Shaping a minibinder against a Bradyrhizobium VRR-NUC domain protein

The chemical problem at this site was to cover oily side chains and accommodate positive charges with a single small surface. The target, a VRR-NUC domain-containing protein from an unclassified Bradyrhizobium, presented a helix with aromatic rings beside arginines, flanked by loops from both ends of its chain. The binder had 83 residues.

Target sequence: MTAARQLHLFKSRRQRGQAPPPPSEFASQAFLVSVVRRWLDPHWRFCHVANGEARSPSAARRCRRLGVVAGWPDLQFAGPDKQMAFLEMKRRGGRLSDAQAAMRDHLEGCGFAYLCTDDVNQAIAWLKQHGILRGGFTVQ

Starting binder: MITIEEAEKAAEKVVEGLRERGYDVGILKVERKFEYGTPLVRVKLSEKVILDIERHGDIVVLFLYEDGEPIYRNFVSLEEVLE

The two are predicted to dock like this:
């Protein structure tokens, strides 16, 4: 069944002529993580670094005391042969903050793979290109 | 964590879309699973077609397989599921 890639299976009763809003950053990243959990190469591990998650003021202070650093990418991947990759998901049209851009420059300067994107399909394709995701499915 | 009711509603919409495209599918079996580090609901839609459904906050993530091959992946809002 080769045509399933183009299927729009989910029917909404919403009126025609109203474009759906672009997905939130949370939605795109949650979907990406669901894909990663299913197709991560078995020699890789990943982690979401929750640097800027909404917290009470006391929880935020505790996180800073424990080493949370502004600008660290949302997702990091560690693999064989000293490989690391970093991925920052953005909402549609989002840009890196100054702290994020400085961290990107540092990580790329160390030779690590880095991507910032607002397109979850680009993120998936990029992870496959780097051998981080197994090639057992078609990217849609 | 997605409820069985939410998963069944999502599966009904997927079945409707598949039937419109000529597939002979229905909701044959519904099971809670914990796989890929997360709770999910697996719905058997036919002998060869399986739908996995996850909920993450206000979105529902859908993975469709035919004979073990992934043929569709997407996410939709929980609001759309519950329409």
């Amino acid at each position: 069944m080769t045509a399933a890639r183009q299927l729009h299976l989910f029917k909404s009763r919403r009126q025609r002529g109203q474009a759906p809003p672009p997905p939130s950053e949370f939605a795109s990243q949650a979907f990406l993580v669901s894909v990663v959990r299913r197709w991560l190469d078995p020699h890789w591990r990943f982690c979401h670094v929750a640097n800027g998650e909404a917290r009470s003021p006391s929880a935020a202070r505790r996180c800073r005391r424990l080493g949370v650093v502004a600008g660290w990418p949302d997702l990091q991947f560690a693999g064989p042969d000293k490989q690391m990759a970093f991925l920052e998901m953005k909402r549609r049209g989002g840009r890196l903050s100054d702290a994020q851009a400085a961290m990107r420059d540092h990580l790329e300067g160390c030779g690590f793979a880095y991507l910032c994107t607002d397109d979850v399909n680009q993120a998936i394709a990029w992870l496959k290109q780097h051998g981080i995701l197994r090639g057992g499915f078609t990217v849609q | 964590m997605i409820t069985i009711e939410e998963a069944e509603k999502a599966a009904e919409k997927v079945v409707e879309g598949l039937r419109e495209r000529g597939y002979d599918v229905g909701i044959l079996k519904v099971e809670r699973k914990f796989e890929y580090g997360t709770p999910l609901v697996r719905v058997k839609l036919s002998e060869k077609v399986i739908l996995d459904i996850e909920r993450h906050g206000d979105i529902v993530v859908l993975f469709l397989y035919e004979d073990g091959e992934p043929i569709y992946r997407n996410f939709v809002s929980l609001e759309e599921v519950l329409e």

Every structure and effect described here came from computation, not measurement. In the starting model, the binder's sheet lay across the target helix around Phe31, Arg38 and Trp39, while its first helix met the target's N-terminal loop around Leu7, Leu9 and Phe10. Each step made substitutions in the best design so far, initially the starting binder, and was compared with it. Substituted residues always belong to the binder.

The first step changed Phe63 to Gln and Arg73 to Leu. Phe63, on the fourth strand, had packed against target Ser34, Val35, Arg38 and Trp39. Arg73, on the fifth, had lain against target Phe31, Phe137, Val139 and Gln140 and hydrogen-bonded to the Thr138 backbone. Predicted affinity decreased sharply, and the binder could not be placed reliably. Losing a central aromatic ring was a plausible cause, though the two effects could not be separated.

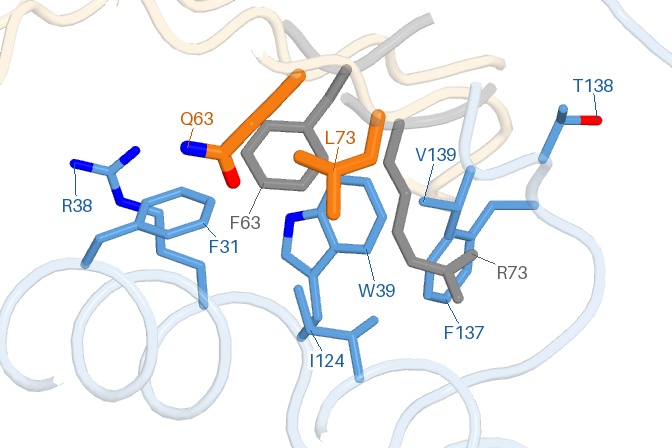
Arg73 to Leu and Phe63 to Gln near target Phe31, Arg38, Trp39 and Val139, with old side chains gray, new ones orange and target residues blue. Here and below, any dashes link polar atoms that lie close in one sampled model; the description keeps to bonds found in a majority of the models.

Next came Val61 to Gln and Glu83 to Phe. Val61, on the fourth strand, had touched target Phe31, and the terminal Glu83 had hydrogen-bonded to target Ser12 and Arg13. Again predicted affinity fell steeply, with no dependable binding arrangement. An amide may have been a poor partner for the Phe31 ring.

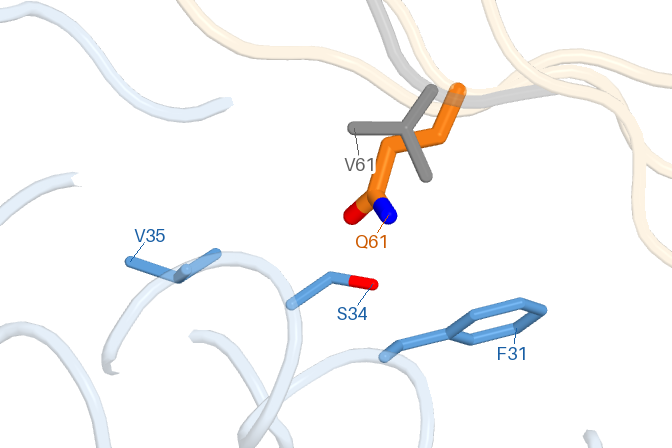
Val61 to Gln beside target Phe31, Ser34 and Val35.

The third step changed Glu16 to Tyr and Leu18 to Tyr in the first helix, where Glu16 had grazed target Lys11 and Leu18 had packed on target Leu9. The result was a large decrease in predicted affinity. Tyr16 found no steady partner, Tyr18 met target Leu7 instead of Leu9, and binder Val14 lost target Phe10. The added bulk may have unseated the target loop.

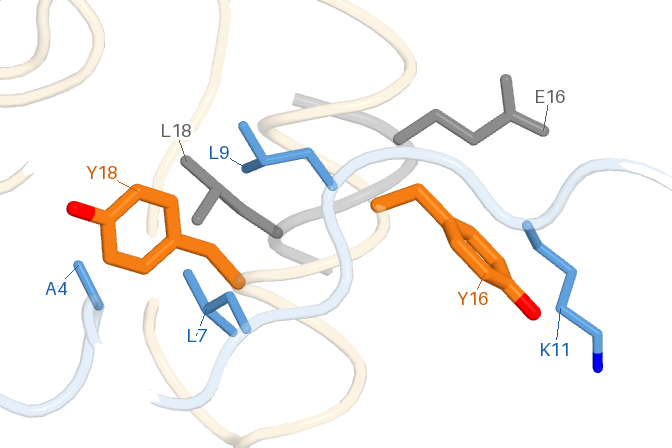
Leu18 to Tyr and Glu16 to Tyr near target Leu7, Leu9 and Lys11.

Step four combined Ala10 to Ile, Glu16 to Asp and Glu69 to Ser, at positions that had only brushed target Phe10, Lys11 and Gly136, respectively. Predicted affinity was essentially unchanged. None of the new side chains made lasting contact, as suited positions at the rim. The starting design was retained.

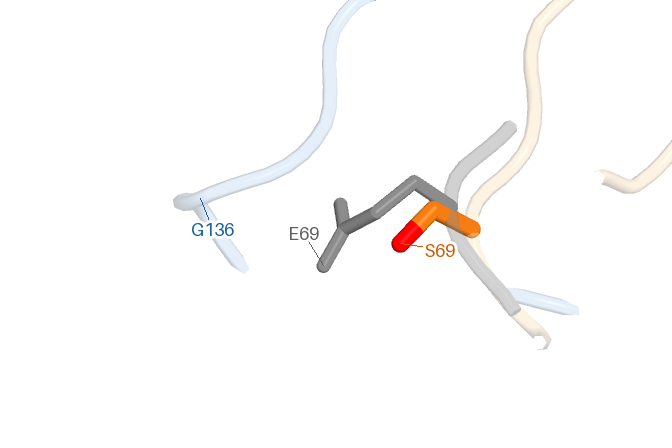
Glu69 to Ser near target Gly136.

Step five changed Leu18 to Glu, Arg73 to Leu and Glu79 to Tyr. Leu18 had rested on target Leu9 and Arg73 between target Phe31 and the C-terminal tail, while Glu79, in the second helix, had no steady partner. Predicted affinity decreased, and the binder shifted. Glu18 formed a salt bridge with target Arg5 and touched Leu7, Leu73 reached target Val35 and Trp39, and Tyr79 met target Pro21. As with Tyr18, the contacts from position 18 to target Leu9 and from Val14 to target Phe10 disappeared, suggesting that leucine helped seat this loop.

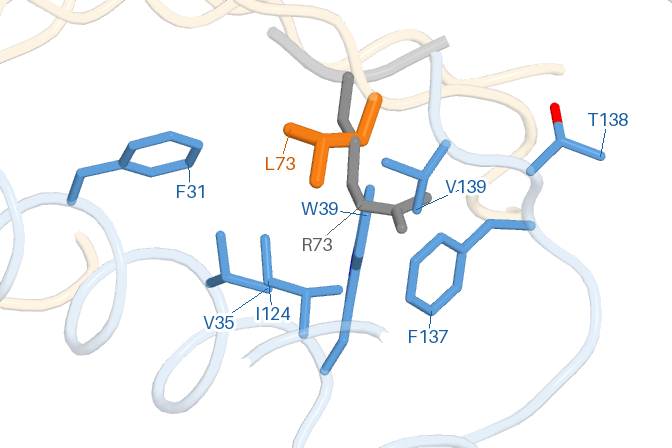
Arg73 to Leu among target Phe31, Val35, Trp39 and Val139.

The sixth step brought Arg21 to Ile, Glu54 to Lys and Val61 to Tyr. Arg21, ending the first helix, had leaned on target Leu7, and Val61 on target Phe31. Glu54, on the third strand, had bonded to target Ser34 and paired with Arg38. Predicted affinity dropped greatly, and no convincing complex emerged. Lysine would face the like charge of target Arg38 and tyrosine might crowd Phe31; either could have sufficed.

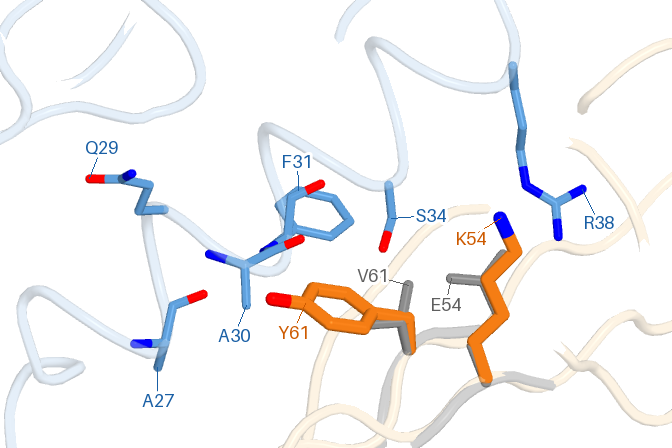
Val61 to Tyr and Glu54 to Lys, laid onto the earlier design's pose, near target Phe31, Ser34 and Arg38.

In step seven, His56 to Ser and Glu83 to Trp accompanied Arg73 to Leu. His56 had hydrogen-bonded to target Ser34, Glu83 to target Ser12 and Arg13, and Arg73 to the target's tail. Predicted affinity held about level, so nothing was carried forward. Ser56 touched target Phe26, Trp83 lay on target Arg13, and Leu73 packed on target Trp39 and Val139. Leu73 could evidently be tolerated, which turned suspicion toward its companions in steps one and five. The hydrogen bonds of His56 and Glu83 also looked dispensable.

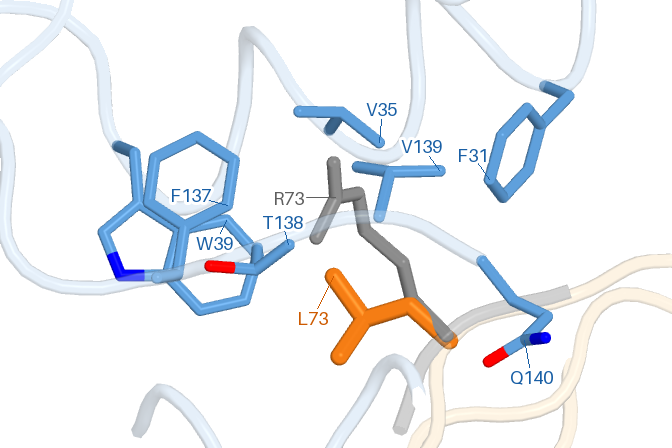
Arg73 to Leu beside target Phe31, Trp39, Val139 and Gln140.

Step eight tried Glu16 to Lys, Val61 to Ile and Pro70 to Ala. Glu16 had skimmed target Lys11, Val61 had met target Phe31, and Pro70, on the fifth strand, had touched target Trp39 and Phe137. There was no appreciable change in predicted affinity, and the set was dropped. Lys16 had no steady contact, Ile61 kept target Phe31 and added Ser34, and Ala70 kept only Trp39. Position 61 apparently accepted a slightly larger aliphatic group.

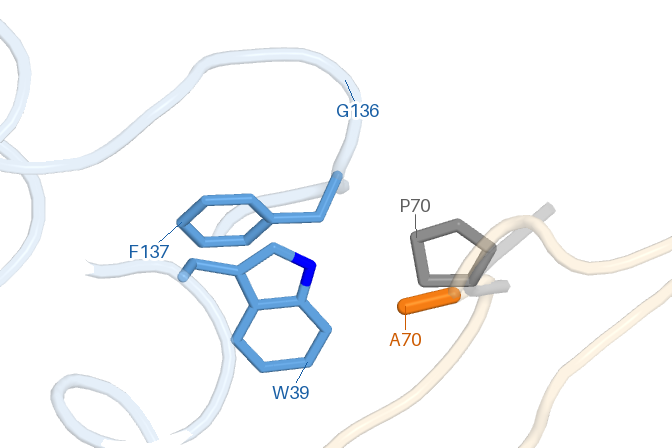
Pro70 to Ala near target Trp39, Gly136 and Phe137.

The ninth step made His56 to Asn, Phe63 to Tyr and Val81 to Ile. His56 had bonded to target Ser34, Phe63 had covered the middle of the target helix, and Val81 had scarcely reached target Phe10. Predicted affinity decreased markedly as the binder moved. Tyr63 retained target Arg38 and Trp39 but lost Ser34 and Val35, Asn56 met target Pro23 and Phe31, and Ile81 packed on target Phe10. Both variants at position 63 had added polarity, hinting that this spot favored a plain hydrocarbon ring, although neither was tested alone.

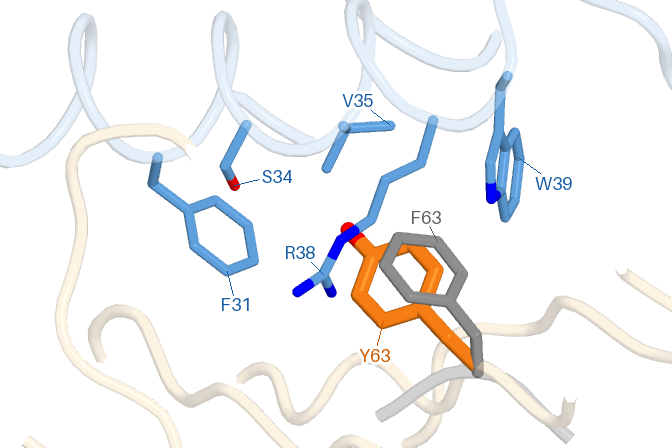
Phe63 to Tyr against target Ser34, Val35, Arg38 and Trp39.

Step ten paired Arg21 to Met with Glu69 to Asp. The arginine had packed on target Leu7, and the glutamate had just reached target Gly136. A decrease in predicted affinity followed. Met21 still touched Leu7, Asp69 had no steady partner, and Val14 lost target Phe10. These modest differences did not clearly explain the result.

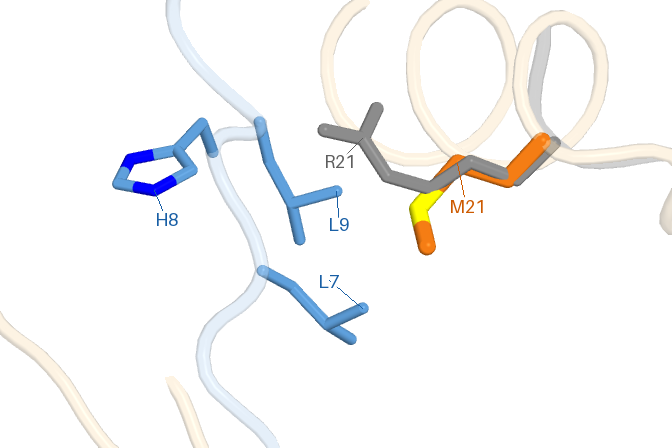
Arg21 to Met beside target Leu7, His8 and Leu9.

Step eleven changed Arg21 to Gln, Thr38 to Val and Ser77 to Ala. Of these, only Arg21 had a steady target contact, with Leu7. Predicted affinity increased, and this became the best design so far, with all three substitutions carried forward. Gln21 kept Leu7 and hydrogen-bonded to the backbone of target His8, which methionine's side chain could not do. Val38, on the second strand, packed on target Arg37, while Ala77 stayed clear. Either new contact might have helped. Elsewhere, Arg73 now touched target Val35 and Trp39, near the like charge of Lys128.

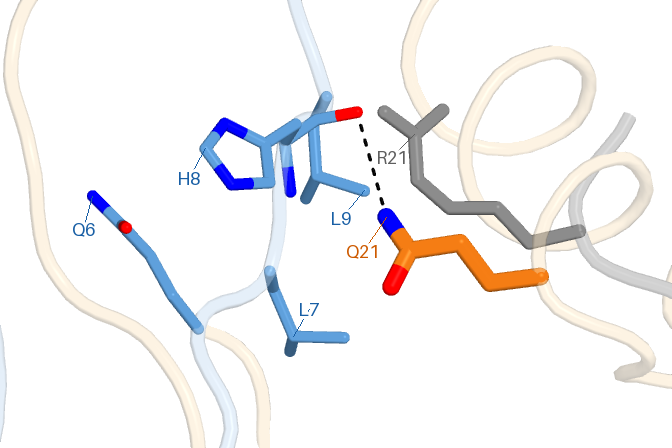
Arg21 to Gln beside target Gln6, Leu7, His8 and Leu9.

On that background, step twelve introduced Tyr72 to Lys and Asn74 to Trp in the fifth strand. Tyr72 had packed on target Leu7 and Leu9, and Asn74 had lightly touched target Phe31. Predicted affinity decreased greatly, leaving no trustworthy placement. Lysine was probably a poor replacement for a ring against the leucines, and tryptophan may have been too bulky.

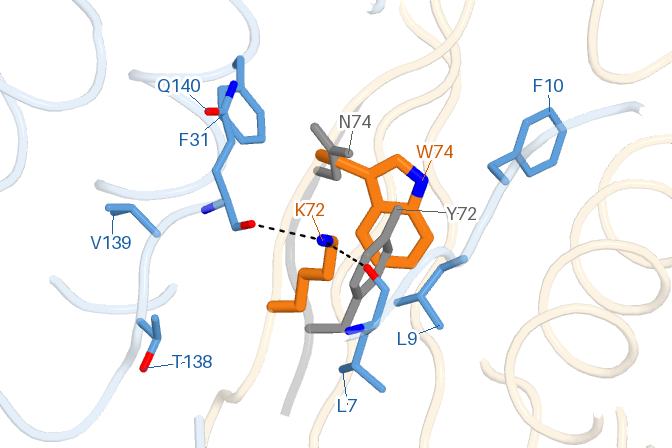
Tyr72 to Lys and Asn74 to Trp near target Leu7, Leu9, Phe10 and Phe31.

Step thirteen combined Lys13 to Arg, Ile59 to Leu and Arg73 to Met. Lys13 had lain on target Phe10, Ile59 on target Ala27, and Arg73 against target Phe31, Val35, Trp39 and Val139. The loss of predicted affinity was large. Binder Arg13 kept Phe10, and Met73 reached target Ile124 and Phe137, with backbone bonds to the tail. However, Leu59 lost its contact, as did binder Val14 and Val38. A well-surrounded methionine may not have offset loosening elsewhere.

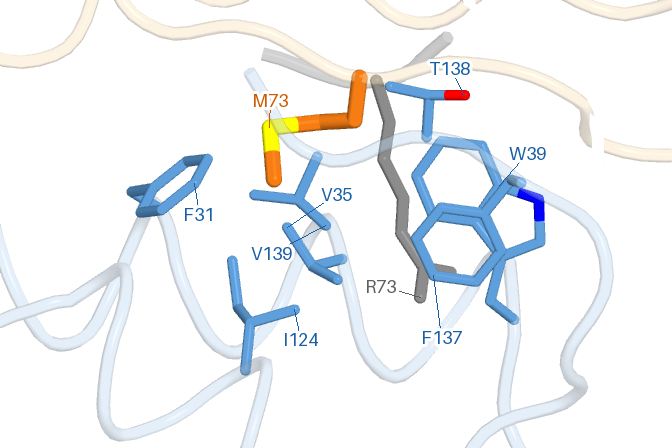
Arg73 to Met among target Phe31, Trp39, Ile124, Phe137 and Val139.

Step fourteen changed Gln21 to Trp and Asn74 to Ile. Gln21 had engaged target Leu7 and the His8 backbone, while Asn74 had grazed target Phe31. Predicted affinity plunged, and the model found no reliable complex. Isoleucine, methionine and tryptophan at position 21 had now all accompanied decreases, consistent with a preference for a polar tip, though Ile74 could also have been responsible.

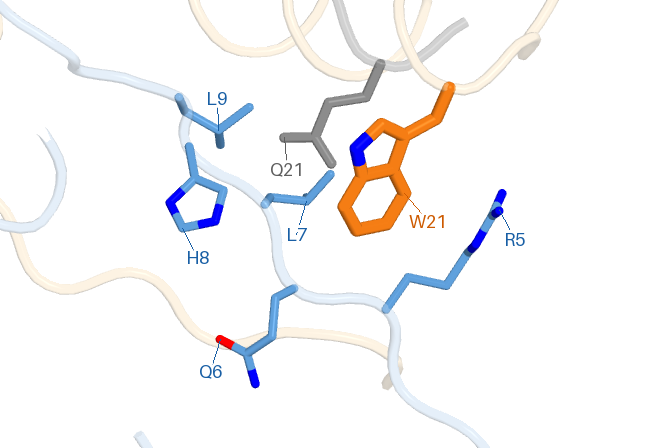
Gln21 to Trp beside target Arg5, Leu7, His8 and Leu9.

Step fifteen made Gly37 to Ala, Asp52 to Glu and Glu79 to Arg. Gly37, in a loop, had brushed target Arg37; Asp52 had formed a salt bridge with target Arg38, and Glu79, in this background, with target Arg13. Predicted affinity went down. Ala37 remained marginal and Glu52 preserved its bridge, but Arg79 lost its pairing and sat near target Arg14. Charge repulsion was the simplest reading, although Gln21 and Arg73 also lost some packing.

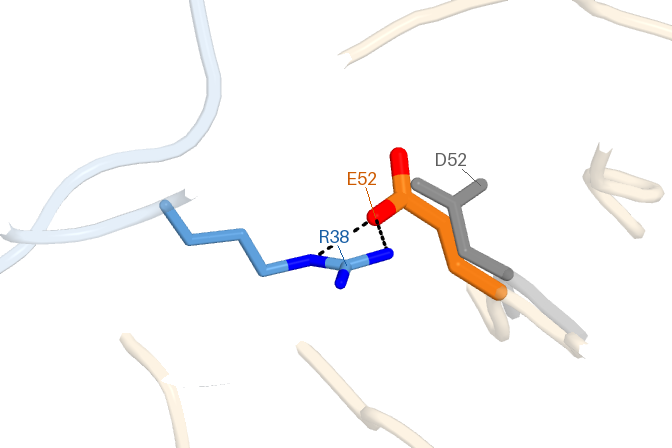
Asp52 to Glu beside target Arg38.

Step sixteen paired Arg73 to Ile with Phe75 to Tyr. Arg73 had occupied the hydrophobic patch around target Phe31 and Trp39, near Lys128, and Phe75 had touched target Pro23, Ala27 and Phe31. Predicted affinity rose, and both substitutions entered the best design so far. Ile73 packed on target Phe31, Trp39, Phe137 and Val139 and made a backbone-to-backbone hydrogen bond with Gln140. Tyr75 kept only Phe31, while binder Tyr72 gained target Gln140 and binder Tyr23 bonded to target Arg5. Isoleucine, a good strand former, probably suited the oily patch and removed an unfavorable charge.

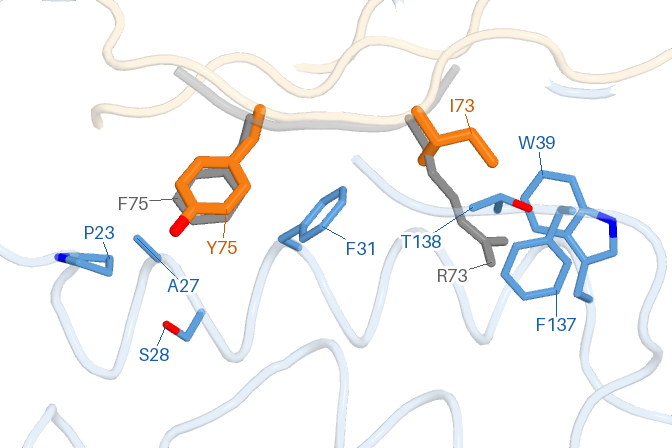
Arg73 to Ile and Phe75 to Tyr near target Ala27, Phe31, Trp39 and Phe137.

Step seventeen changed Pro70 to Ala and Ile73 to Arg. Both old residues had touched target Trp39 and Phe137, and Ile73 had also engaged Phe31, Val139 and Gln140. Predicted affinity decreased steeply. Ala70 held only Trp39 and Arg73 only Phe31, while Tyr72 lost target Gln140. The binder seemed to have relaxed its grip on the target's tail.

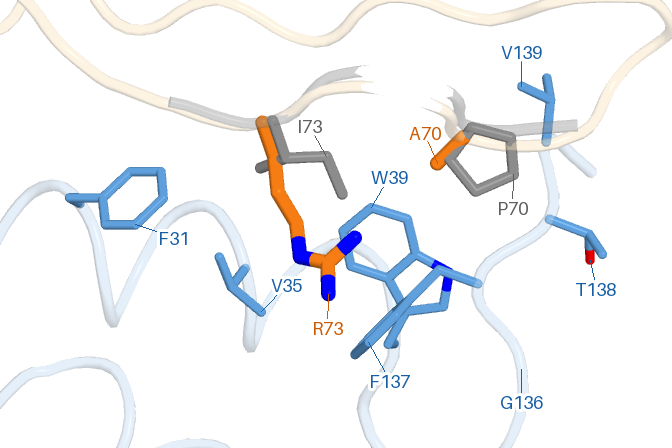
Ile73 to Arg and Pro70 to Ala near target Phe31, Trp39, Phe137 and Val139.

Step eighteen combined Val61 to Ile, at the contact with target Phe31, and Pro70 to Ala, at the contact with target Trp39 and Phe137. Predicted affinity stayed about the same, and neither was kept. Ile61 still met Phe31, and Ala70 again lost Phe137. Since Ala70 was tolerated here, the preceding drop most likely came from restoring Arg73.

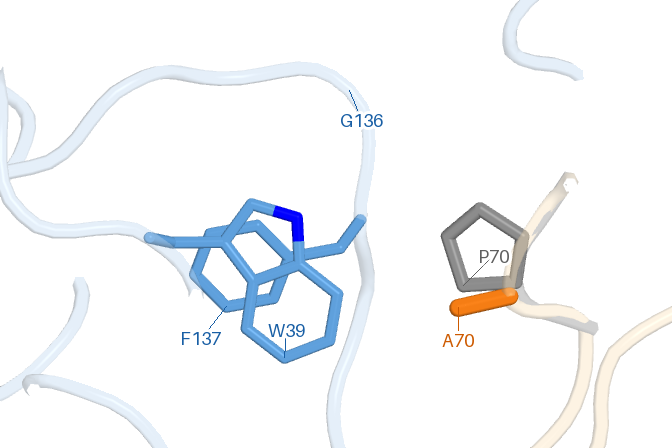
Pro70 to Ala beside target Trp39, Gly136 and Phe137.

The best design overall was that of step sixteen, carrying Arg21 to Gln, Thr38 to Val, Arg73 to Ile, Phe75 to Tyr and Ser77 to Ala. Its interface was confidently modelled, and its predicted affinity was far above that of the start.

Final binder: MITIEEAEKAAEKVVEGLREQGYDVGILKVERKFEYGVPLVRVKLSEKVILDIERHGDIVVLFLYEDGEPIYINYVALEEVLE

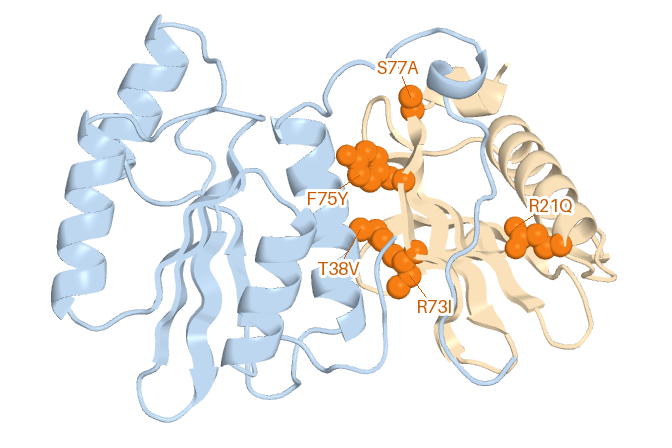
The whole final complex, with the target pale blue, the binder pale orange and side chains that differ from the start as orange spheres.

The predictions favored a hydrophobic center against target Phe31, Trp39, Phe137 and Val139. The best-supported choice was isoleucine at binder position 73, alongside phenylalanine at 63, valine or isoleucine at 61, and a ring at 75. For the target's N-terminal loop, they favored Val14, Leu18 and Tyr72 against its leucines and Phe10, with glutamine at 21, although its bond to target His8 was not evident in the final model. Acidic partners suited the target's arginines: Asp52 and Glu54 for Arg38, and Glu79 for Arg13.

With the caution that substitutions always came in groups, the predictions argued against positive charge at binder positions 54, 72, 73 and 79, polar groups at 61 and 63, bulk or charge at 18, and hydrophobic replacements at 21 and 74. Positions 56, 70 and 83 tolerated some change, and new contacts counted for little when the established packing slipped.